The target is a thioesterase domain-containing protein from Rhodobacterales: MIAIETAQDFLKDNFAQWILDMGIEVTDMSDDGATLEIPITPHIERVGGIVCGQALSSLADTAMVFACFSAMDGFKPVATTNLETRFLSGAKGERITCAARVIKQGRSLIFCEATLTAMPSARAVASASATFFVPN

The starting binder is a nanobody, numbered sequentially along its chain: QVQLQESGGGLVQAGGSLRLSCAASGSDFDDNSMGWYRQAPGKEREFVAAITEFGELFYADSVKGRFTISRDNAKNTVYLQMNSLKPEDTAVYYCAVNVDDDDDERYWGQGTQVTVSS

Co-folded model of the target and the binder:
Amino acid sequence: MIAIETAQDFLKDNFAQWILDMGIEVTDMSDDGATLEIPITPHIERVGGIVCGQALSSLADTAMVFACFSAMDGFKPVATTNLETRFLSGAKGERITCAARVIKQGRSLIFCEATLTAMPSARAVASASATFFVPN
Amino acid sequence: QVQLQESGGGLVQAGGSLRLSCAASGSDFDDNSMGWYRQAPGKEREFVAAITEFGELFYADSVKGRFTISRDNAKNTVYLQMNSLKPEDTAVYYCAVNVDDDDDERYWGQGTQVTVSS
């Protein structure tokens, strides 16, 4: 099982600066899942004070990648083949928590889902799913 | 309208336990997230615990491992089991529900006092 601190270090060392600029943190790693979190700040809000969909989708994609790392028990590179995000409610509050998990781990494909929750209200603001290709 | 009624508060010695209940009426709450919040005198209301319509559980760091949120959809009731209570847990505890409607309304109960003596 990957330690949270190790996952956080990998995030800092290997992800694009604009992803890191969201203030993204790894808050949990499990056998087949990961939880990542971002603070809500003005640079990810659109007009009206709601977190933009691009930030939510990027958080979800990243969180599901870390769920893949958990399931593989290692930082083997994966490639996103599809990503779908459904926006359920306007995202307001102090932070967005994204809980991602592996639905199915095949030999070459890993299927994931994620739920995004605005805190502290605990309102579900988005759901996501994705498929990842595991290169040889 | 949604109405929320908290119960189960009281005075307890440090290290003790209490179970709070929040009964909801006027709406089906199993399609909504519900949570517990608390406010100590002179402080802002703070998050304690929540359960979402997807069944995800959230806890403030200060209560993890000591408090457990659960719900009984048949009774439209959410519970907060509070174990290993500390004087710092003394507050008025409020139940809240996020209603998924056009206004994204949030409804609050009247609150129940929890007092933890040392």

All structures and binding effects here are computed estimates, untested by experiment.

Does N98W/V99Q hurt binding? In the binder's CDR3, N98 hydrogen-bonds to the target's S121 backbone and rests against its R123, which V99 only grazes.

Prediction: Yes, binding suffers badly. No reliable pose emerges; tryptophan may be too bulky to replace a small hydrogen-bonding residue, though either change could be responsible.

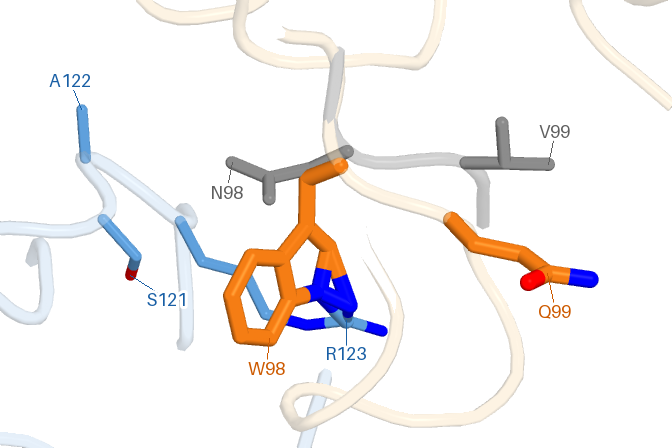
N98W/V99Q beside target S121, A122 and R123, with old side chains gray, new ones orange and target residues blue. In every panel, a dashed line is a polar contact in that particular model; the discussion ignores those that don't recur across predictions.

Does E56G/D104P give the target a stronger partner? E56, in CDR2, touches target T115. D104, in CDR3, meets target R123 through packing, a salt bridge and a backbone hydrogen bond.

Prediction: No, a far weaker one, with no dependable pose. Proline lacks both the charge and the backbone NH, while glycine may loosen CDR2.

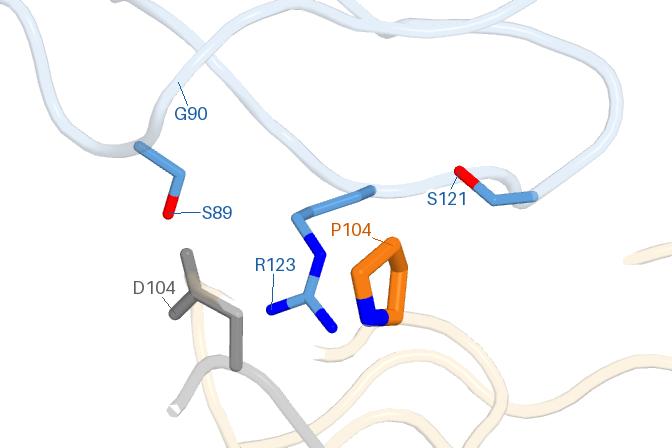
D104P, overlaid on the earlier pose, near target S121 and R123.

Would S33T/D100Y hold the target more firmly? S33, in CDR1, hydrogen-bonds to the target's A122 backbone, while D100 brushes its S89 and R123.

Prediction: No, much less firmly. The model cannot place this variant confidently. Both replacements are larger, so crowding is plausible.

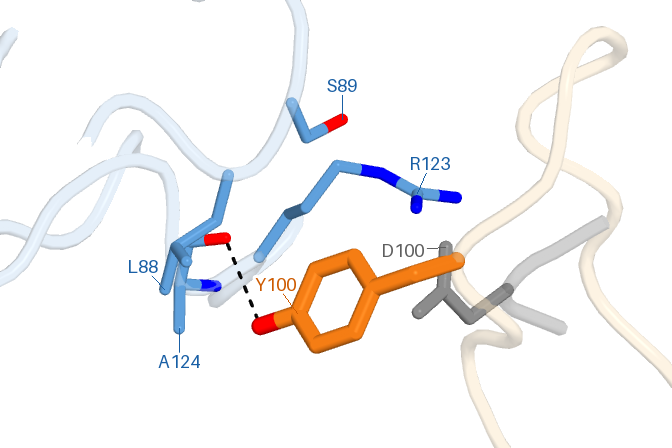
D100Y near target L88, S89, R123 and A124.

What does S33K/V99E do to binding? Again, S33 bonds to the target's A122 backbone and V99 grazes its R123.

Prediction: It weakens binding sharply, leaving the pose uncertain. A long lysine probably cannot reproduce serine's short reach, though glutamate may share the blame.

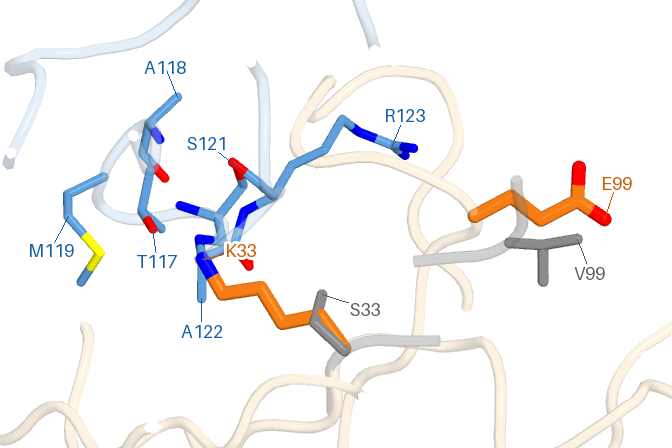
S33K/V99E, overlaid on the earlier pose, near target S121, A122 and R123.

How would T52S/D102W affect the interaction? T52, in CDR2, skims target T117 and A122; D102, in CDR3, has no lasting contact.

Prediction: It would strengthen it, and this becomes the parent sequence. S52 settles against target A122. W102 covers target F87, L88, S89 and G90 and hydrogen-bonds to the L88 backbone. Burying a broad ring on this loop probably helps, although the changes are not tested apart. Meanwhile, binder E56 gains a hydrogen bond to target T115, and D104 trades its packing and backbone bond with target R123 for packing on K92.

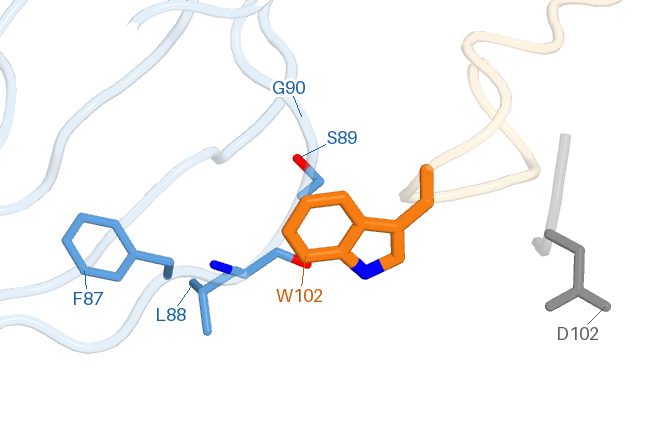
D102W beside target F87, L88, S89 and G90, with the old binder overlaid on the new pose.

True or false: F58S/D101S would outperform the parent sequence. F58, in CDR2, lies across the target's strand residues T97, T117 and M119; D101 lightly touches its 88–90 loop and R123.

Prediction: False, it would fall far short, without a credible pose. Serine probably leaves the surface under the ring uncovered.

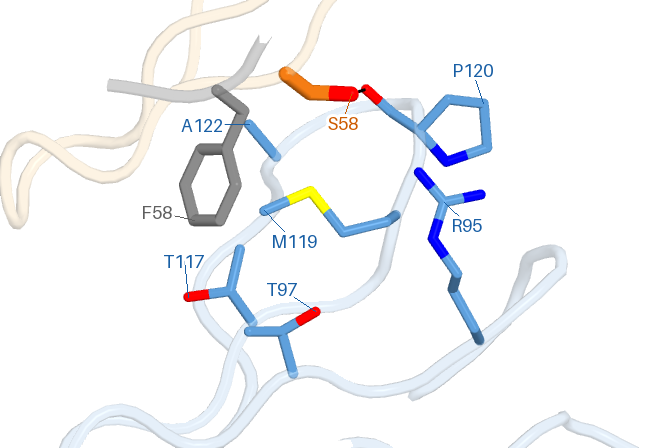
F58S near target T97, T117 and M119.

Is F54D/N98H harmful to binding? F54, in CDR2, nestles against target L88, T115, A124 and S127, while N98 holds the target's S121 backbone and touches its R123.

Prediction: Yes, severely, and no trustworthy pose is found. Aspartate brings charge to a largely nonpolar patch, a likely cost whatever histidine contributes.

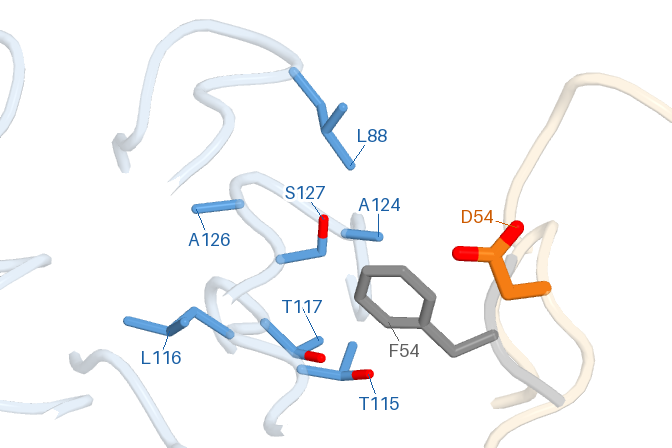
F54D near target L88, T115, A124 and S127.

Would D104S/R106K make a stronger partner? D104 touches target K92 and forms a salt bridge with R123; R106, also in CDR3, leans on target S121.

Prediction: No, a much weaker one. S104 only grazes target R123, and K106 scarcely reaches S121. Both shorter side chains seem to surrender contact without replacing it.

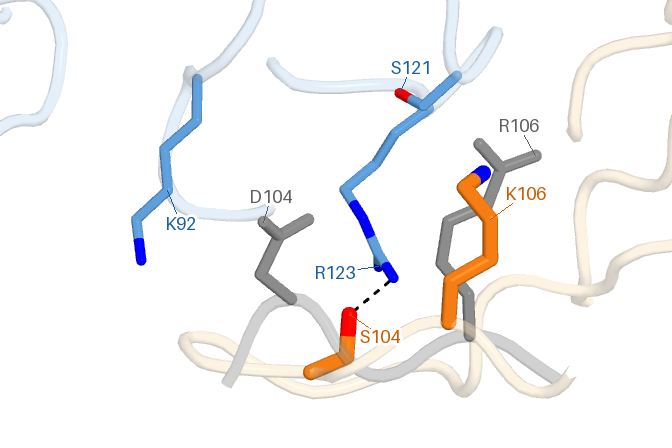
D104S/R106K near target K92, S121 and R123.

Does D100S/D104L leave the target more firmly bound? D100's backbone now hydrogen-bonds to target R123, and D104 has its K92 contact and R123 salt bridge.

Prediction: Yes, more firmly, and both changes carry forward. S100 keeps the backbone bond, L104 fits against target G90, K92 and R123, and binder D101 gains a backbone bond to target S89. So the salt bridge is dispensable. Lysine and arginine have long hydrocarbon stems, which may suit leucine.

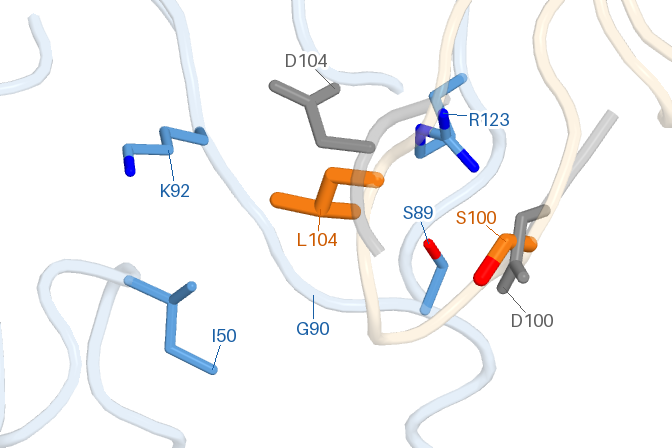
D100S/D104L near target G90, K92 and R123.

What happens to binding with F58W/L104Q? F58 covers target T97, T117 and M119, and L104 sits against its G90, K92 and R123.

Prediction: It weakens greatly, with no convincing pose. Tryptophan may overfill one site, or glutamine may be too polar for the other.

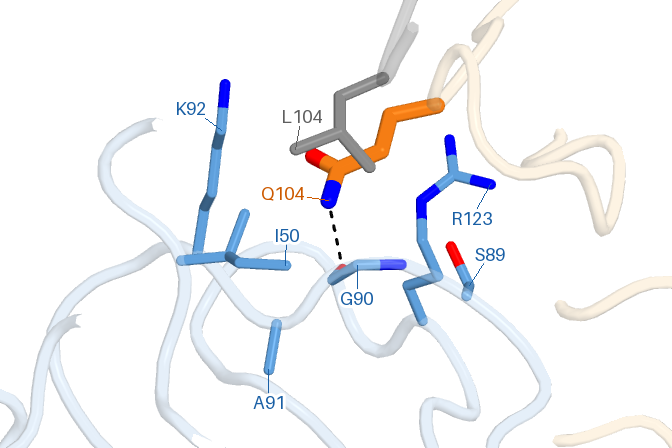
L104Q near target G90, K92 and R123.

How would F54W/N98E alter the interaction? F54 contacts target L88, T115, A124 and S127; N98 bonds to the target's S121 backbone and touches its R123.

Prediction: It would weaken it considerably. W54 keeps the same neighbors, and E98 gains a salt bridge to target R123 but loses the S121 bond. Binder Y37 and E53 also lose bonds to the target's backbone. Despite gains elsewhere, the larger residues may disturb the fit.

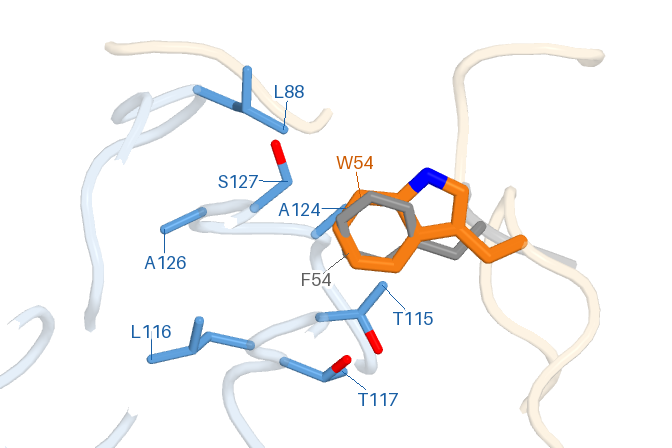
F54W near target L88, T115, A124 and S127.

True or false: E105K/R106E would beat the parent sequence. In CDR3, E105's backbone hydrogen-bonds to target R123, and R106 rests on target S121.

Prediction: True, and it becomes the parent sequence. K105 keeps the backbone bond, while E106 just brushes target R123. Binder S33 gains a bond to the target's S121 backbone, and N98 now presses on S121 and bonds to R123, although E53 and F54 lose some contact. The benefit may be indirect, with the charge swap reseating the loop.

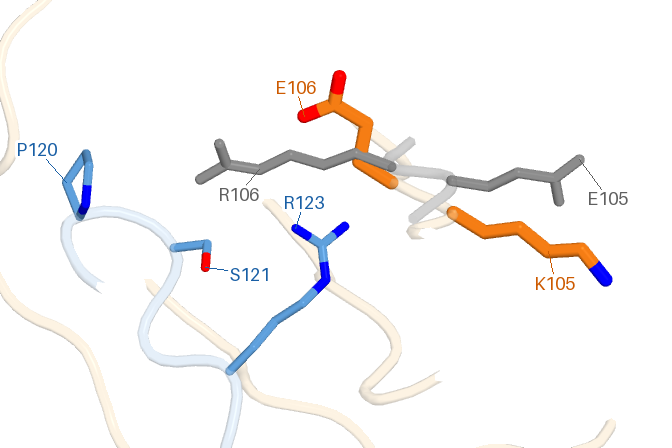
E105K/R106E near target P120, S121 and R123.

Does N98H/W102Y cost any binding? N98 touches target S121 and hydrogen-bonds to R123; W102 spans target I50 and residues 87–90.

Prediction: Yes, binding suffers. H98 keeps the packing but loses the bond, and Y102 reaches only target S89 and G90. The smaller ring leaves hydrophobic I50, F87 and L88 behind, which may explain part of the loss.

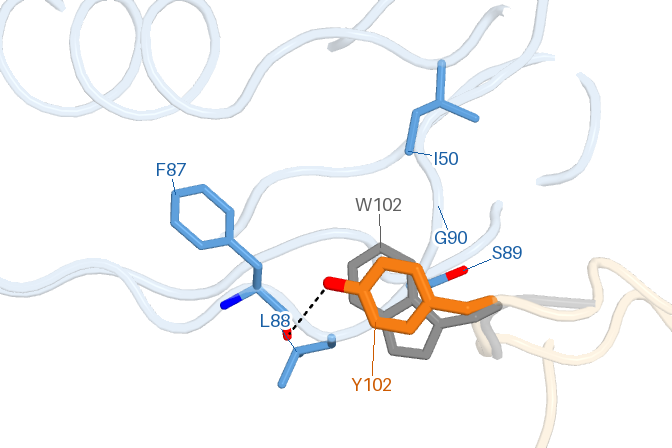
W102Y near target I50, F87, L88, S89 and G90.

Does E53F/D101E offer the target a stronger partner? E53, in CDR2, touches target A124, while D101's backbone bonds to target S89 and the G90 backbone.

Prediction: No, a far weaker one. F53 still touches A124, and E101 keeps the S89 bond but loses the G90 one. That modest difference does not readily explain so large a drop.

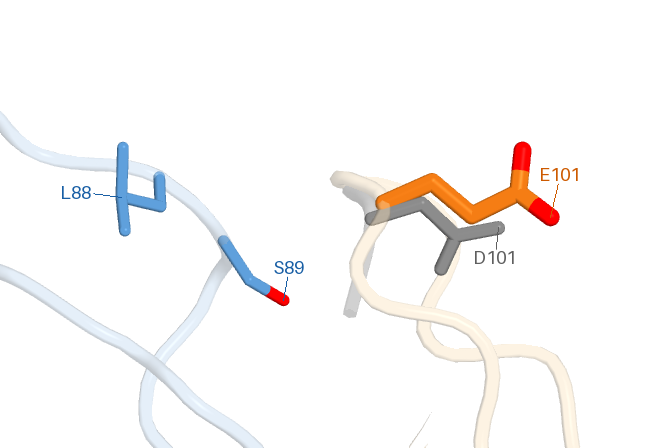
D101E near target L88 and S89.

Would F54Y/E56D grip the target more firmly? F54 lies against target L88, T115 and A124, and E56 hydrogen-bonds to T115.

Prediction: No, far less firmly. Y54 and D56 keep those interactions, so the contacts leave the result unexplained. Even conservative changes can be costly.

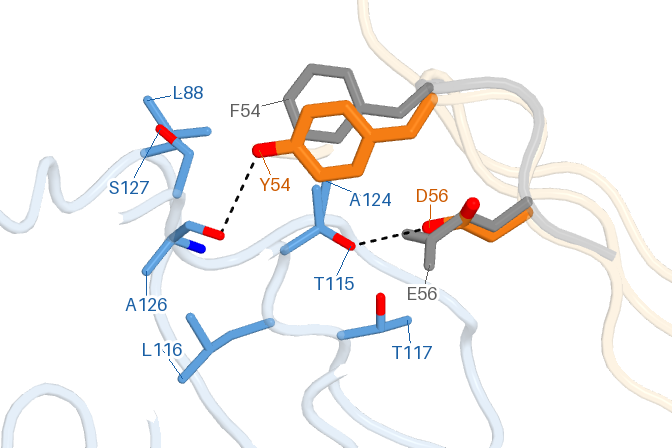
F54Y/E56D near target L88, T115 and A124.

What does N98S/L104F do to binding? N98 touches target S121 and bonds to R123. L104 meets target G90, K92 and R123, also bonding to R123 through its backbone.

Prediction: It weakens binding greatly. S98 retains only packing on target R123, while F104 reaches I50 but lets go of R123. Binder D101 loses its backbone bonds and W102 leaves target F87, suggesting that CDR3 is displaced.

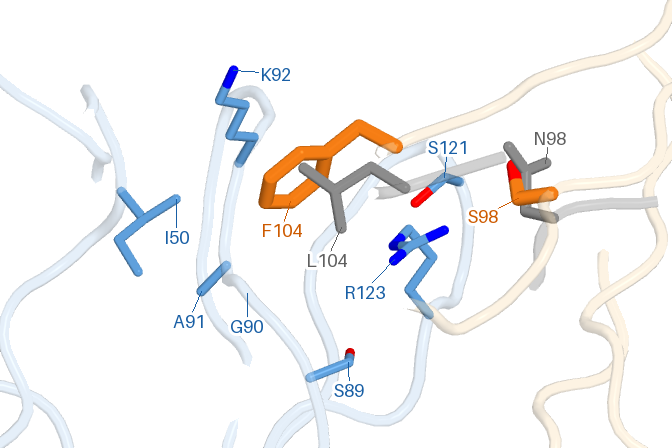
N98S/L104F near target I50, G90, K92, S121 and R123.

How would the interaction respond to S33H/F58L? S33 bonds to the target's S121 backbone and touches its A122; F58 covers target T97, T117 and M119.

Prediction: It would weaken sharply, and the pose becomes unreliable. Histidine may crowd the target's loop, and leucine offers less surface than phenylalanine.

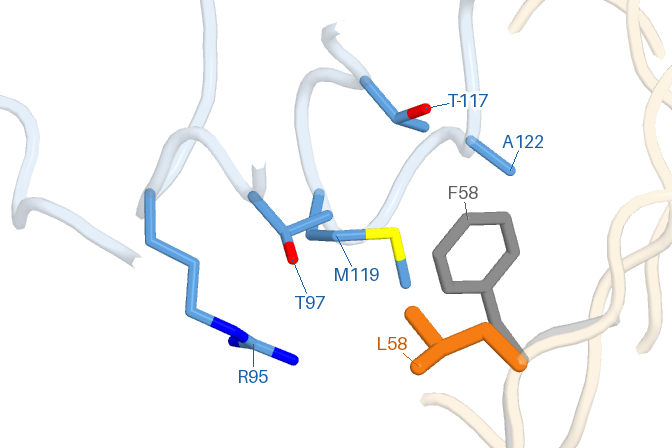
F58L, overlaid on the earlier pose, near target T97, T117 and M119.

True or false: F58L/E106M would outperform the parent sequence. F58 again spans target T97, T117 and M119, while E106 skims target R123.

Prediction: False, it would do far worse. L58 touches target M119 and A122 but misses both threonines, and M106 finds no stable contact. Position 58 seems to need more than hydrophobicity, although its changes never come alone.

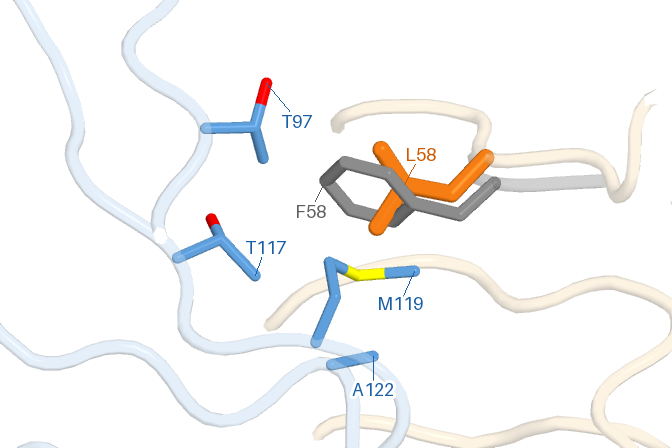
F58L near target T97, T117, M119 and A122.

The best design overall carries T52S/D100S/D102W/D104L/E105K/R106E, has a confidently modeled interface, and is predicted to bind far better than the start: QVQLQESGGGLVQAGGSLRLSCAASGSDFDDNSMGWYRQAPGKEREFVAAISEFGELFYADSVKGRFTISRDNAKNTVYLQMNSLKPEDTAVYYCAVNVSDWDLKEYWGQGTQVTVSS

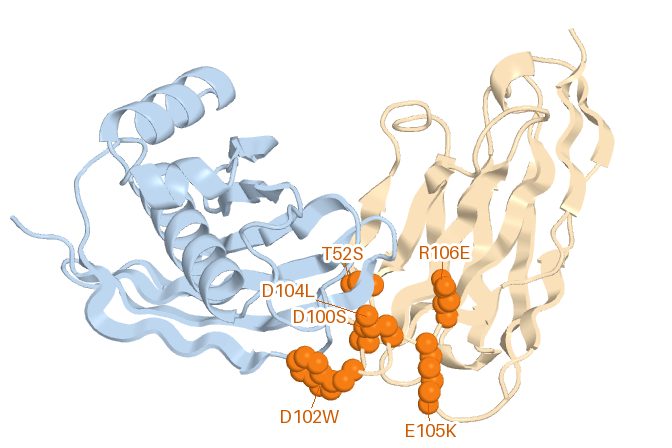
The final complex, with the target pale blue, the binder pale orange and changed side chains as orange spheres.

So what does this target want? The predictions favor hydrophobic side chains of particular sizes: tryptophan at binder position 102 over target I50 and residues 87–90, and leucine at 104 against target G90, K92 and R123. They favor keeping F54 on target L88, T115 and A124, and F58 on target T97, T117 and M119. Framework Y37 and F47, never varied, cover target P120 and M119.

Between these anchors, the models prefer small polar residues: S33 and N98 by target residues 121–123, and S100 by A124. CDR3 backbone bonds to target S89, G90 and R123 complete the interface, and K105 with E106 is favored as a pair.

The predictions argue against enlarging binder position 33, replacing N98, F54 or F58, or giving up a good fit for a salt bridge to target R123. Because every trial pairs its changes, these preferences remain inferences about individual positions.